The binder covers a largely nonpolar stretch of strand and loop, edged by histidines and a helix, on a GIY-YIG nuclease family protein from a Gammaproteobacteria bacterium. All structures and binding effects described here are computed, and however reasonable they seem, none has been measured.

Target sequence: MDAGTVANTVNWGVHAFYVLSMEADWNDEPGVYIFAGIQADALWHAYYVGSTESFKARLQDHEHWLPACRLGASHVHALVVPLQAEREQIEQELIATYRPYLNTQPGWSAPVSTE

Starting nanobody (VHH): QVQLVESGGGLVQAGDSLRLSCAASGRTFGSPFIGWFRQALGKEREFVAVIEWNGDFTYYTDSVKGRFTISRDNAKNTVYLQMNSLKPEDTAVYYCARFVPLPSPDGSYLDDNTYWGQGTQVTVSS

Predicted starting complex, target first:
């Protein structure tokens, strides 16, 4: 990867997220993550938004990843957010703004804060 | 400085194949995504295919799935579009682009972060 490029981030709202694969070497950092994929409009579409105290623990075998992939997800966009109240606020903001299918389908309620 | 040069276009008959090339100079392939777009006469430019430069991801618009294959050669700083089973509706100017996709619905792939080649004409006669 070219160390001088900023092309590895995408702004969701005002927050810059790193664009990573599910197979990334996830660490124990806390934060917010988005299961996203590119569609025929050449834009990122969000399919699930969550937050966690540890990316490594949460993304090991995530129950929404395969459903997200069936909808079109290919990448995990991630942002480290150490404070729990802050990552919960960002998670709620992104769900309200981008309305990811797996967080917003009728009769299905995703937790505001996920592990 | 970003320079993208497409080549390989031409006039062919329906059912034929063509391979387009997109050669980059400078820092173009430091971007995460390189893609092909096309614009038919009187129509808006449309997405065709994209490849992740430092990963294994590819994506194709529905109308070309199974017929077109995008690939890259990192040593030559080149991205290819292999177009098989060409149809008259594939007739267009094909553009290579380096871009950073934005979230839906915030933006467009046509914003200031997209760098375009000059285009190469593909004409498929029936």
């Amino acid at each position: 990867m070219d160390a001088g490029t900023v092309a590895n981030t995408v702004n969701w709202g005002v927050h810059a997220f790193y664009v990573l694969s599910m197979e990334a070497d996830w660490n124990d950092e806390p934060g917010v993550y988005i299961f996203a994929g590119i569609q025929a409009d050449a834009l990122w579409h969000a399919y699930y938004v969550g937050s966690t105290e540890s990316f490594k623990a949460r993304l090991q075998d995530h129950e929404h990843w395969l459903p997200a992939c069936r909808l079109g997800a290919s990448h995990v966009h991630a942002l480290v957010v150490p404070l729990q109240a802050e990552r919960e606020q960002i998670e709620q903001e992104l769900i309200a703004t981008y309305r990811p299918y797996l967080n917003t389908q009728p009769g299905w309620s995703a937790p505001v804060s996920t592990e | 400085q970003v320079q993208l040069v497409e080549s390989g276009g031409g006039l062919v008959q329906a059912g034929d194949s063509l391979r387009l090339s997109c050669a980059a100079s400078g820092r173009t392939f430091g971007s995460p995504f390189i893609g092909w777009f096309r614009q038919a006469l009187g129509k808006e430019r449309e997405f065709v295919a994209v490849i992740e430069w430092n990963g294994d991801f590819t994506y194709y618009t529905d109308s070309v799935k199974g017929r077109f294959t995008i690939s890259r050669d990192n040593a030559k700083n080149t991205v290819y579009l292999q177009m098989n089973s060409l149809k008259p509706e594939d007739t267009a100017v094909y553009y290579c682009a380096r871009f950073v996709p934005l979230p839906s619905p915030d933006g467009s792939y046509l914003d200031d972060n997209t760098y375009w080649g000059q285009g190469t004409q593909v004409t498929v006669s029936s």

Numbering is sequential along each chain, not by an antibody scheme. Initially, the binder's CDR3 pairs its backbone with target Trp44 and reaches target Tyr98, while CDR1, CDR2 and the framework cover target Ile38, Ala42 and His75. Each mutant is made from the best design so far, the incumbent, and compared with it.

## Mutant 1: F99V

F99V shrinks a CDR3 phenylalanine that only grazes target Ala42. The predicted effect is strongly negative, and the edit is dropped. Val99 has no lasting target contact, and binder Phe37 also loses Ala42, suggesting that the ring supports neighboring parts of the binding surface.

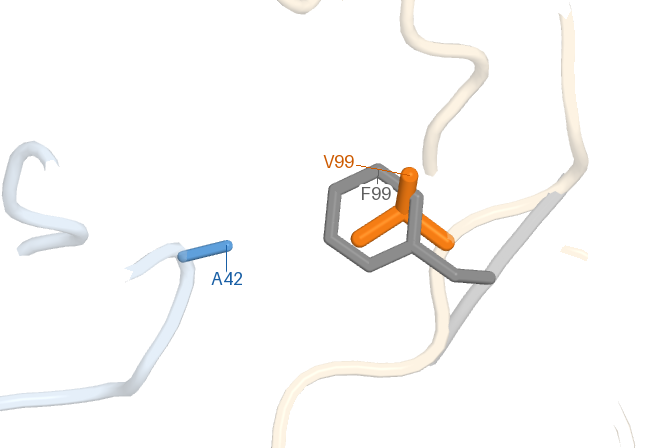
F99V near target Ala42, with the old side chain gray, the new one orange and target residues blue, as in all close-ups. Only one of the repeated predictions is pictured each time, with dashes for its possible hydrogen bonds; only those that persist from model to model count as bonds in the text.

## Mutant 2: P101F

In CDR3, P101F replaces a proline resting against target Ile38 and Trp44. The mutant scores far below the incumbent and is discarded. It cannot be placed reliably on the target, perhaps because the loop needs proline's compact ring and restricted backbone.

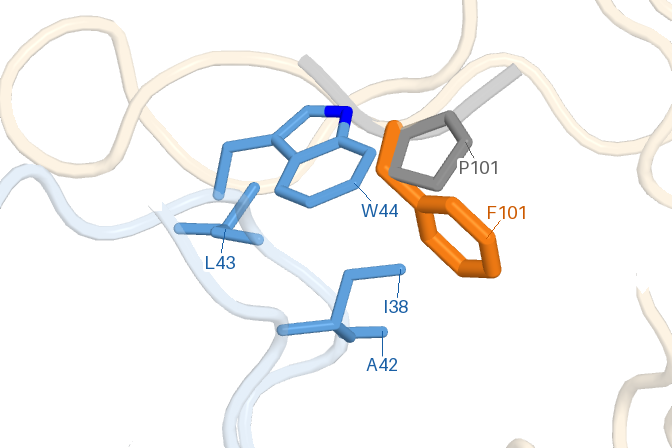
P101F with target Ile38, Ala42, Leu43 and Trp44.

## Mutant 3: S104Y and D106V

Both edits lie in CDR3. Ser104 lies against target Leu43 and His45 and pairs its backbone with Trp44, while Asp106 touches and hydrogen-bonds to target Tyr98. Together the edits are predicted to stabilize the complex, and the mutant becomes the incumbent. Tyr104 keeps the serine's contacts, whereas Val106 gives up the hydrogen bond and only brushes Tyr98. The aromatic ring may cover Leu43 and His45 more fully, but neither edit can be credited alone.

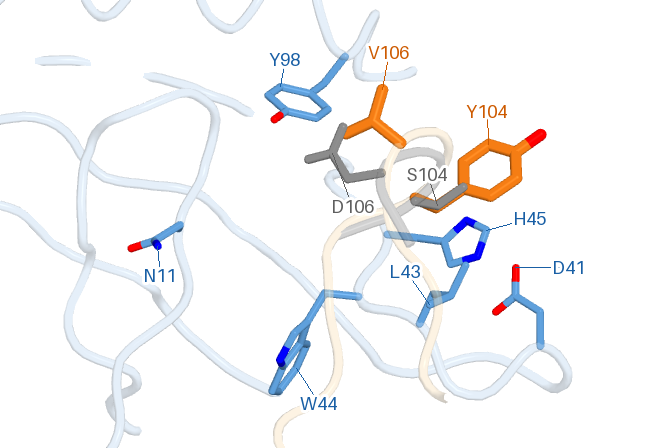
S104Y and D106V with target Leu43, Trp44, His45 and Tyr98.

## Mutant 4: F33V

F33V removes a CDR1 ring that sits on target Ile38 and Trp44. This is expected to hurt binding badly, so Phe33 stays. Valine makes no persistent contact, and binder Pro101 loses its packing on Trp44. The two binder rings probably form one hydrophobic cluster that valine is too short to complete.

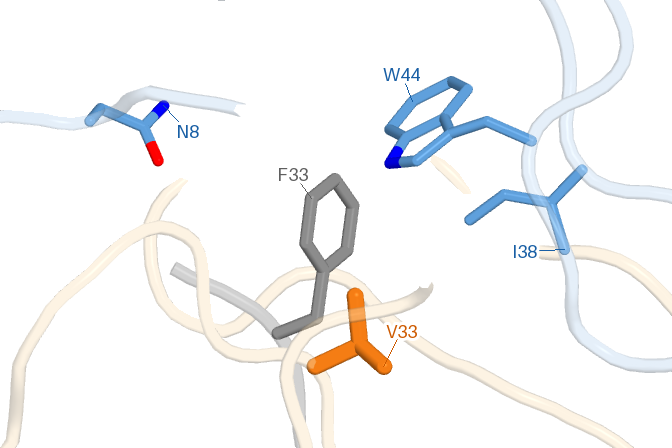
F33V with target Asn8, Ile38 and Trp44.

## Mutant 5: G30N

G30N adds a polar side chain to a CDR1 glycine in faint contact with target Val6. The predicted effect is neutral, and the incumbent is unchanged. Asn30 merely skims target Thr5 and Val6, and its amide finds no hydrogen-bond partner on the target.

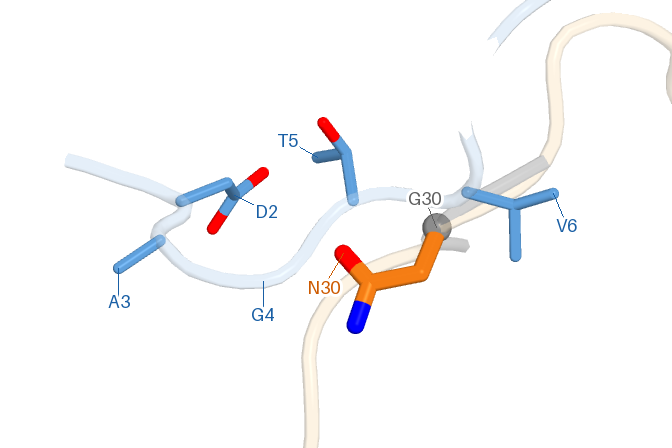
G30N beside target residues Asp2 through Val6.

## Mutant 6: V100Q

The CDR3 valine replaced in V100Q hardly reaches target Thr9. The edit is predicted to be helpful and is carried forward. Gln100 hydrogen-bonds to target Asn8 and Trp44 and lies against Val10. Binder Pro101 gains target Leu43, although binder Tyr109 loses Ala42. Glutamine's length and amide likely let it link the target's N-terminal segment to the central tryptophan, which valine cannot do.

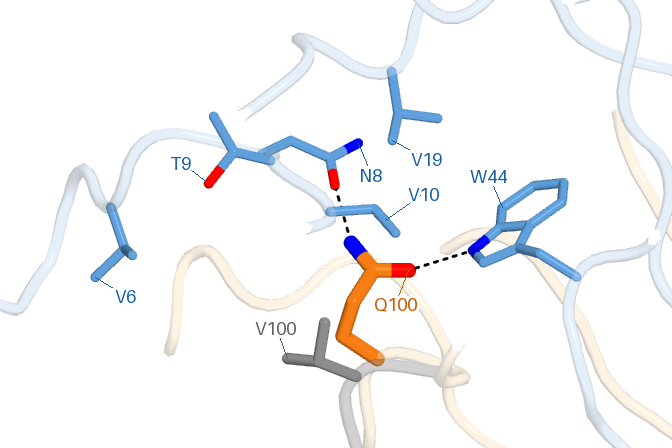
V100Q with target Asn8, Thr9, Val10 and Trp44.

## Mutant 7: P101T

Binder Pro101 now contacts target Ile38, Leu43 and Trp44, with a backbone hydrogen bond to Trp44, and P101T makes it threonine. The edit is predicted to destabilize the complex severely and is rejected. No dependable binding pose emerges. Threonine is close to proline in size, so excess bulk alone is unlikely to explain this position's sensitivity.

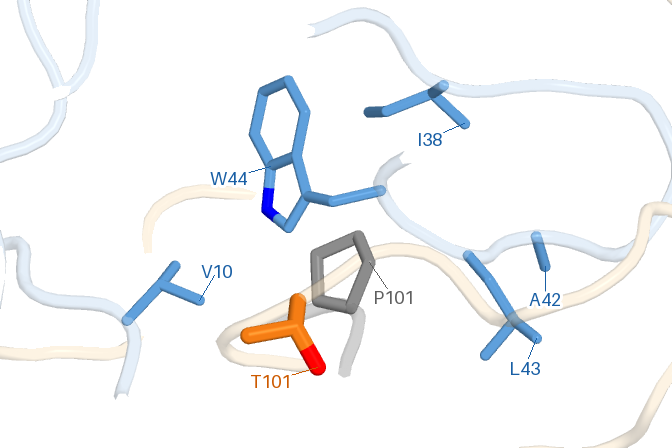
P101T laid onto the earlier design's pose, with target Ile38, Leu43 and Trp44.

## Mutant 8: Y104H

Y104H changes the CDR3 ring that covers target Leu43 and His45 and whose backbone pairs with Trp44. The swap is predicted to be harmless but brings no clear gain, so tyrosine remains. His104 preserves these contacts, and binder Tyr109 regains target Ala42. Either ring appears adequate, and the backbone pairing has persisted with serine, tyrosine and histidine.

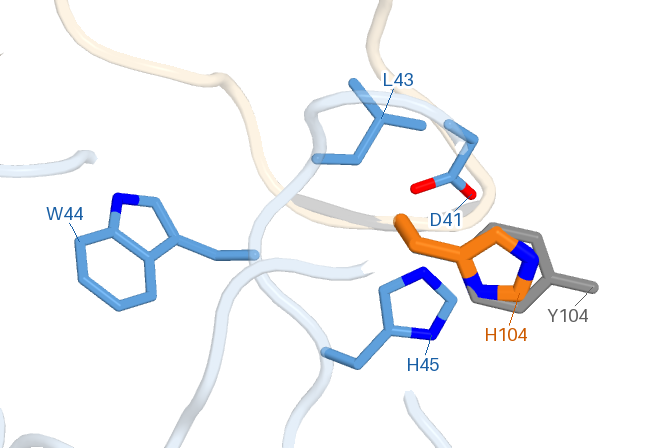
Y104H with target Leu43, Trp44 and His45.

## Mutant 9: G30A and P101R

G30A alters the CDR1 glycine that grazes target Val6, and P101R the CDR3 proline on target Ile38, Leu43 and Trp44. The pair scores far below the incumbent, and neither edit is kept. The mutant's placement on the target is uncertain. Earlier results make the loss of proline the likelier cause, though the alanine's effect is not isolated.

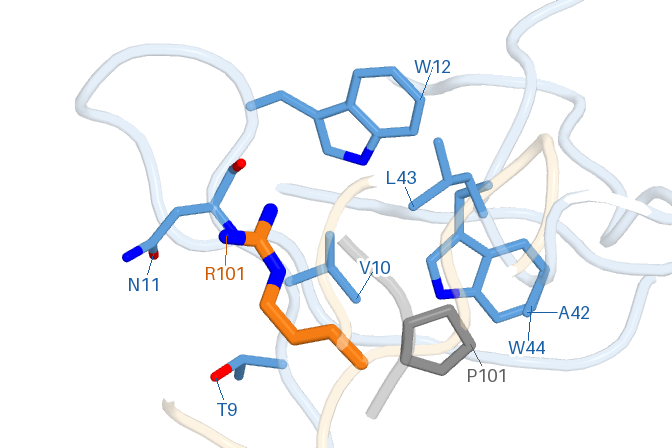
P101R laid onto the earlier design's pose, with target Val10, Trp12, Leu43 and Trp44.

## Mutant 10: G30N

G30N returns, now on an incumbent carrying Gln100, with Gly30 still just touching target Val6. This time the predicted effect is positive, and the edit is adopted. Asn30 hydrogen-bonds to target Thr9 and the backbones of Asn8 and Thr9, lies against Ala7, and bonds to Thr5 through its own backbone. Binder Arg27 and Thr28 add hydrogen bonds to target Gly4 and Thr5, so the target's N-terminal tail runs along CDR1. Gln100, the only difference from the earlier attempt, may hold this segment within the asparagine's reach.

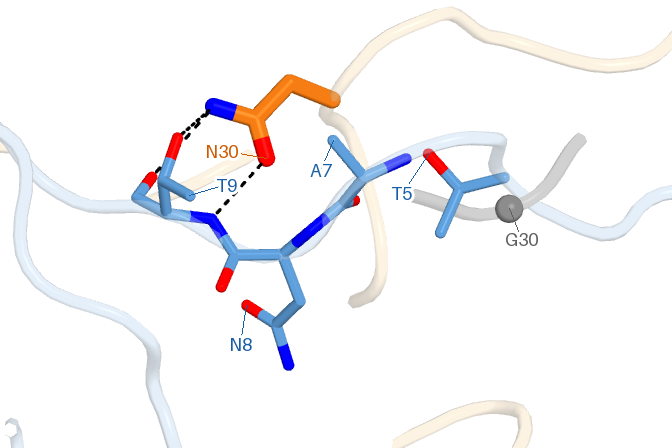
G30N with target Thr5, Ala7, Asn8 and Thr9, the old binder laid onto the new pose.

## Mutant 11: F29W and R98V

F29W enlarges a CDR1 residue that rests on target Val6 and makes backbone hydrogen bonds to Thr5, Val6 and Ala7. R98V replaces a CDR3 arginine that touches target Ala3 and bonds to the backbones of Ala3 and Gly4. The combination is predicted to be harmful and is set aside. Trp29 only brushes Val6, and Val98 has no stable contact. Binder Arg27 loses its salt bridge to target Asp2 and its bond to Thr5, and binder Thr28 unpairs from Gly4. Either edit could be loosening the tail.

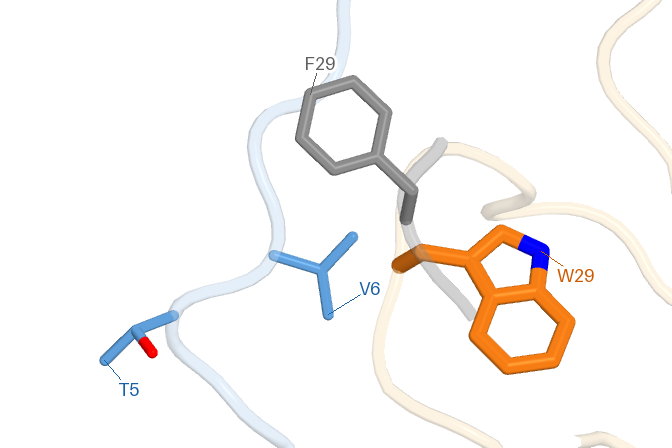
F29W with target Thr5 and Val6.

## Mutant 12: R98M and Y109P

R98M changes the binder arginine holding target Ala3 and Gly4, and Y109P a CDR3 tyrosine on target Leu43. The mutant scores below the incumbent, which stands. Pro109 still meets Leu43 and binder Asn30 gains Val6, but Met98 makes no lasting contact, and the same Arg27 and Thr28 bonds disappear. That repeated pattern points toward the missing arginine without clearing the proline.

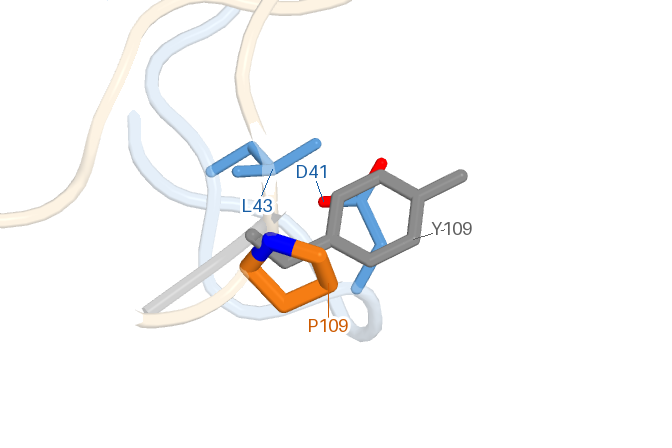
Y109P with target Asp41 and Leu43.

## Mutant 13: R98W

R98W alone replaces the binder arginine bonded to the backbones of target Ala3 and Gly4. It is expected to hurt binding and is not retained. Trp98 does not settle on the target, and the same Arg27 and Thr28 bonds are lost again. Arginine's long reach and multiple hydrogen-bond donors probably pin the tail in a way that valine, methionine and tryptophan cannot.

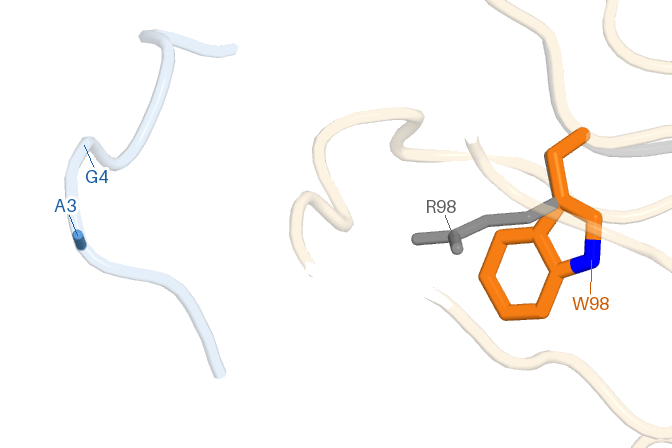
R98W with target Ala3 and Gly4.

## Mutant 14: G26I and P101V

G26I adds bulk to a CDR1 glycine lightly touching target Asp2, Ala3 and Gly4. P101V replaces the proline on target Ile38, Leu43 and Trp44. The predicted effect is strongly negative, and both edits are dropped. Once more, a mutant lacking Pro101 has no reliable pose. Even a small nonpolar residue may be unable to replace that ring, although Ile26 could also contribute.

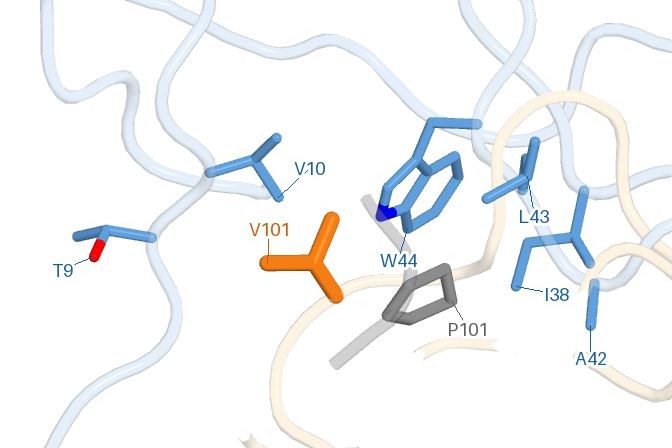
P101V laid onto the earlier design's pose, with target Ile38, Leu43 and Trp44.

## Mutant 15: E52L

In CDR2, E52L replaces a glutamate that touches and hydrogen-bonds to target His75. The edit is predicted to destabilize the complex greatly, so glutamate stays. Leu52 scarcely reaches His75, and binder Arg27 and Thr28 lose hydrogen bonds to target Gly4 and Thr5. The histidine likely needs a polar partner, but the contacts do not explain the losses along the tail.

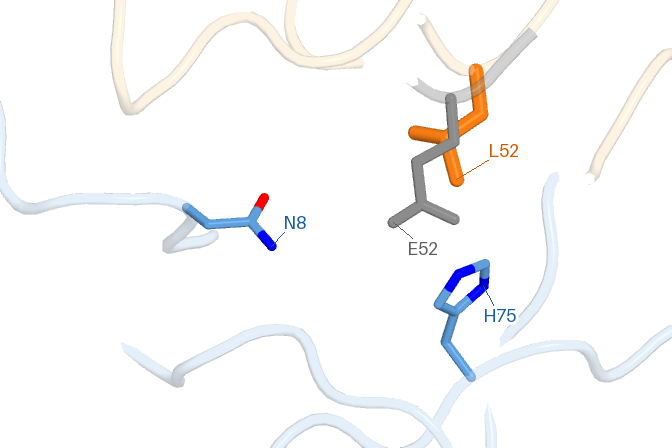
E52L with target Asn8 and His75.

## What the predictions favor

The best design overall is mutant 10, carrying G30N, V100Q, S104Y and D106V. It scores far above the starting nanobody, and its interface is predicted with confidence.

Final sequence: QVQLVESGGGLVQAGDSLRLSCAASGRTFNSPFIGWFRQALGKEREFVAVIEWNGDFTYYTDSVKGRFTISRDNAKNTVYLQMNSLKPEDTAVYYCARFQPLPYPVGSYLDDNTYWGQGTQVTVSS

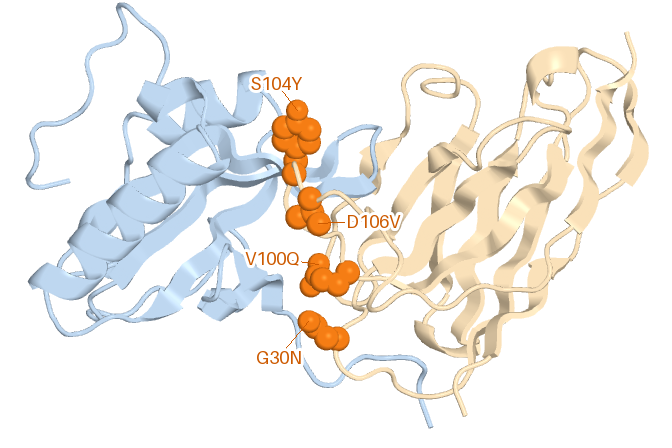
The final complex, with the target pale blue, the binder pale orange and side chains that differ from the start as orange spheres.

The predictions favor a hydrophobic center on target Ile38, Leu43 and Trp44, supplied by a large ring at binder position 33 and proline at 101. The backbones of binder Leu102 and Tyr104 pair with Trp44, and tyrosine or histidine serves at 104. Binder Phe99 appears to provide support despite little direct contact.

Around that center, the modelled target wants hydrogen-bonding side chains on the binder: glutamate at 52 for His75, glutamine at 100 for Asn8 and Trp44, and arginine at 98 for the backbone of the N-terminal tail. Asparagine at 30 is predicted to help secure that tail once Gln100 is present. The predictions argue against replacing binder Pro101, shrinking Phe33 or Phe99, or trading Glu52 or Arg98 for hydrophobic residues.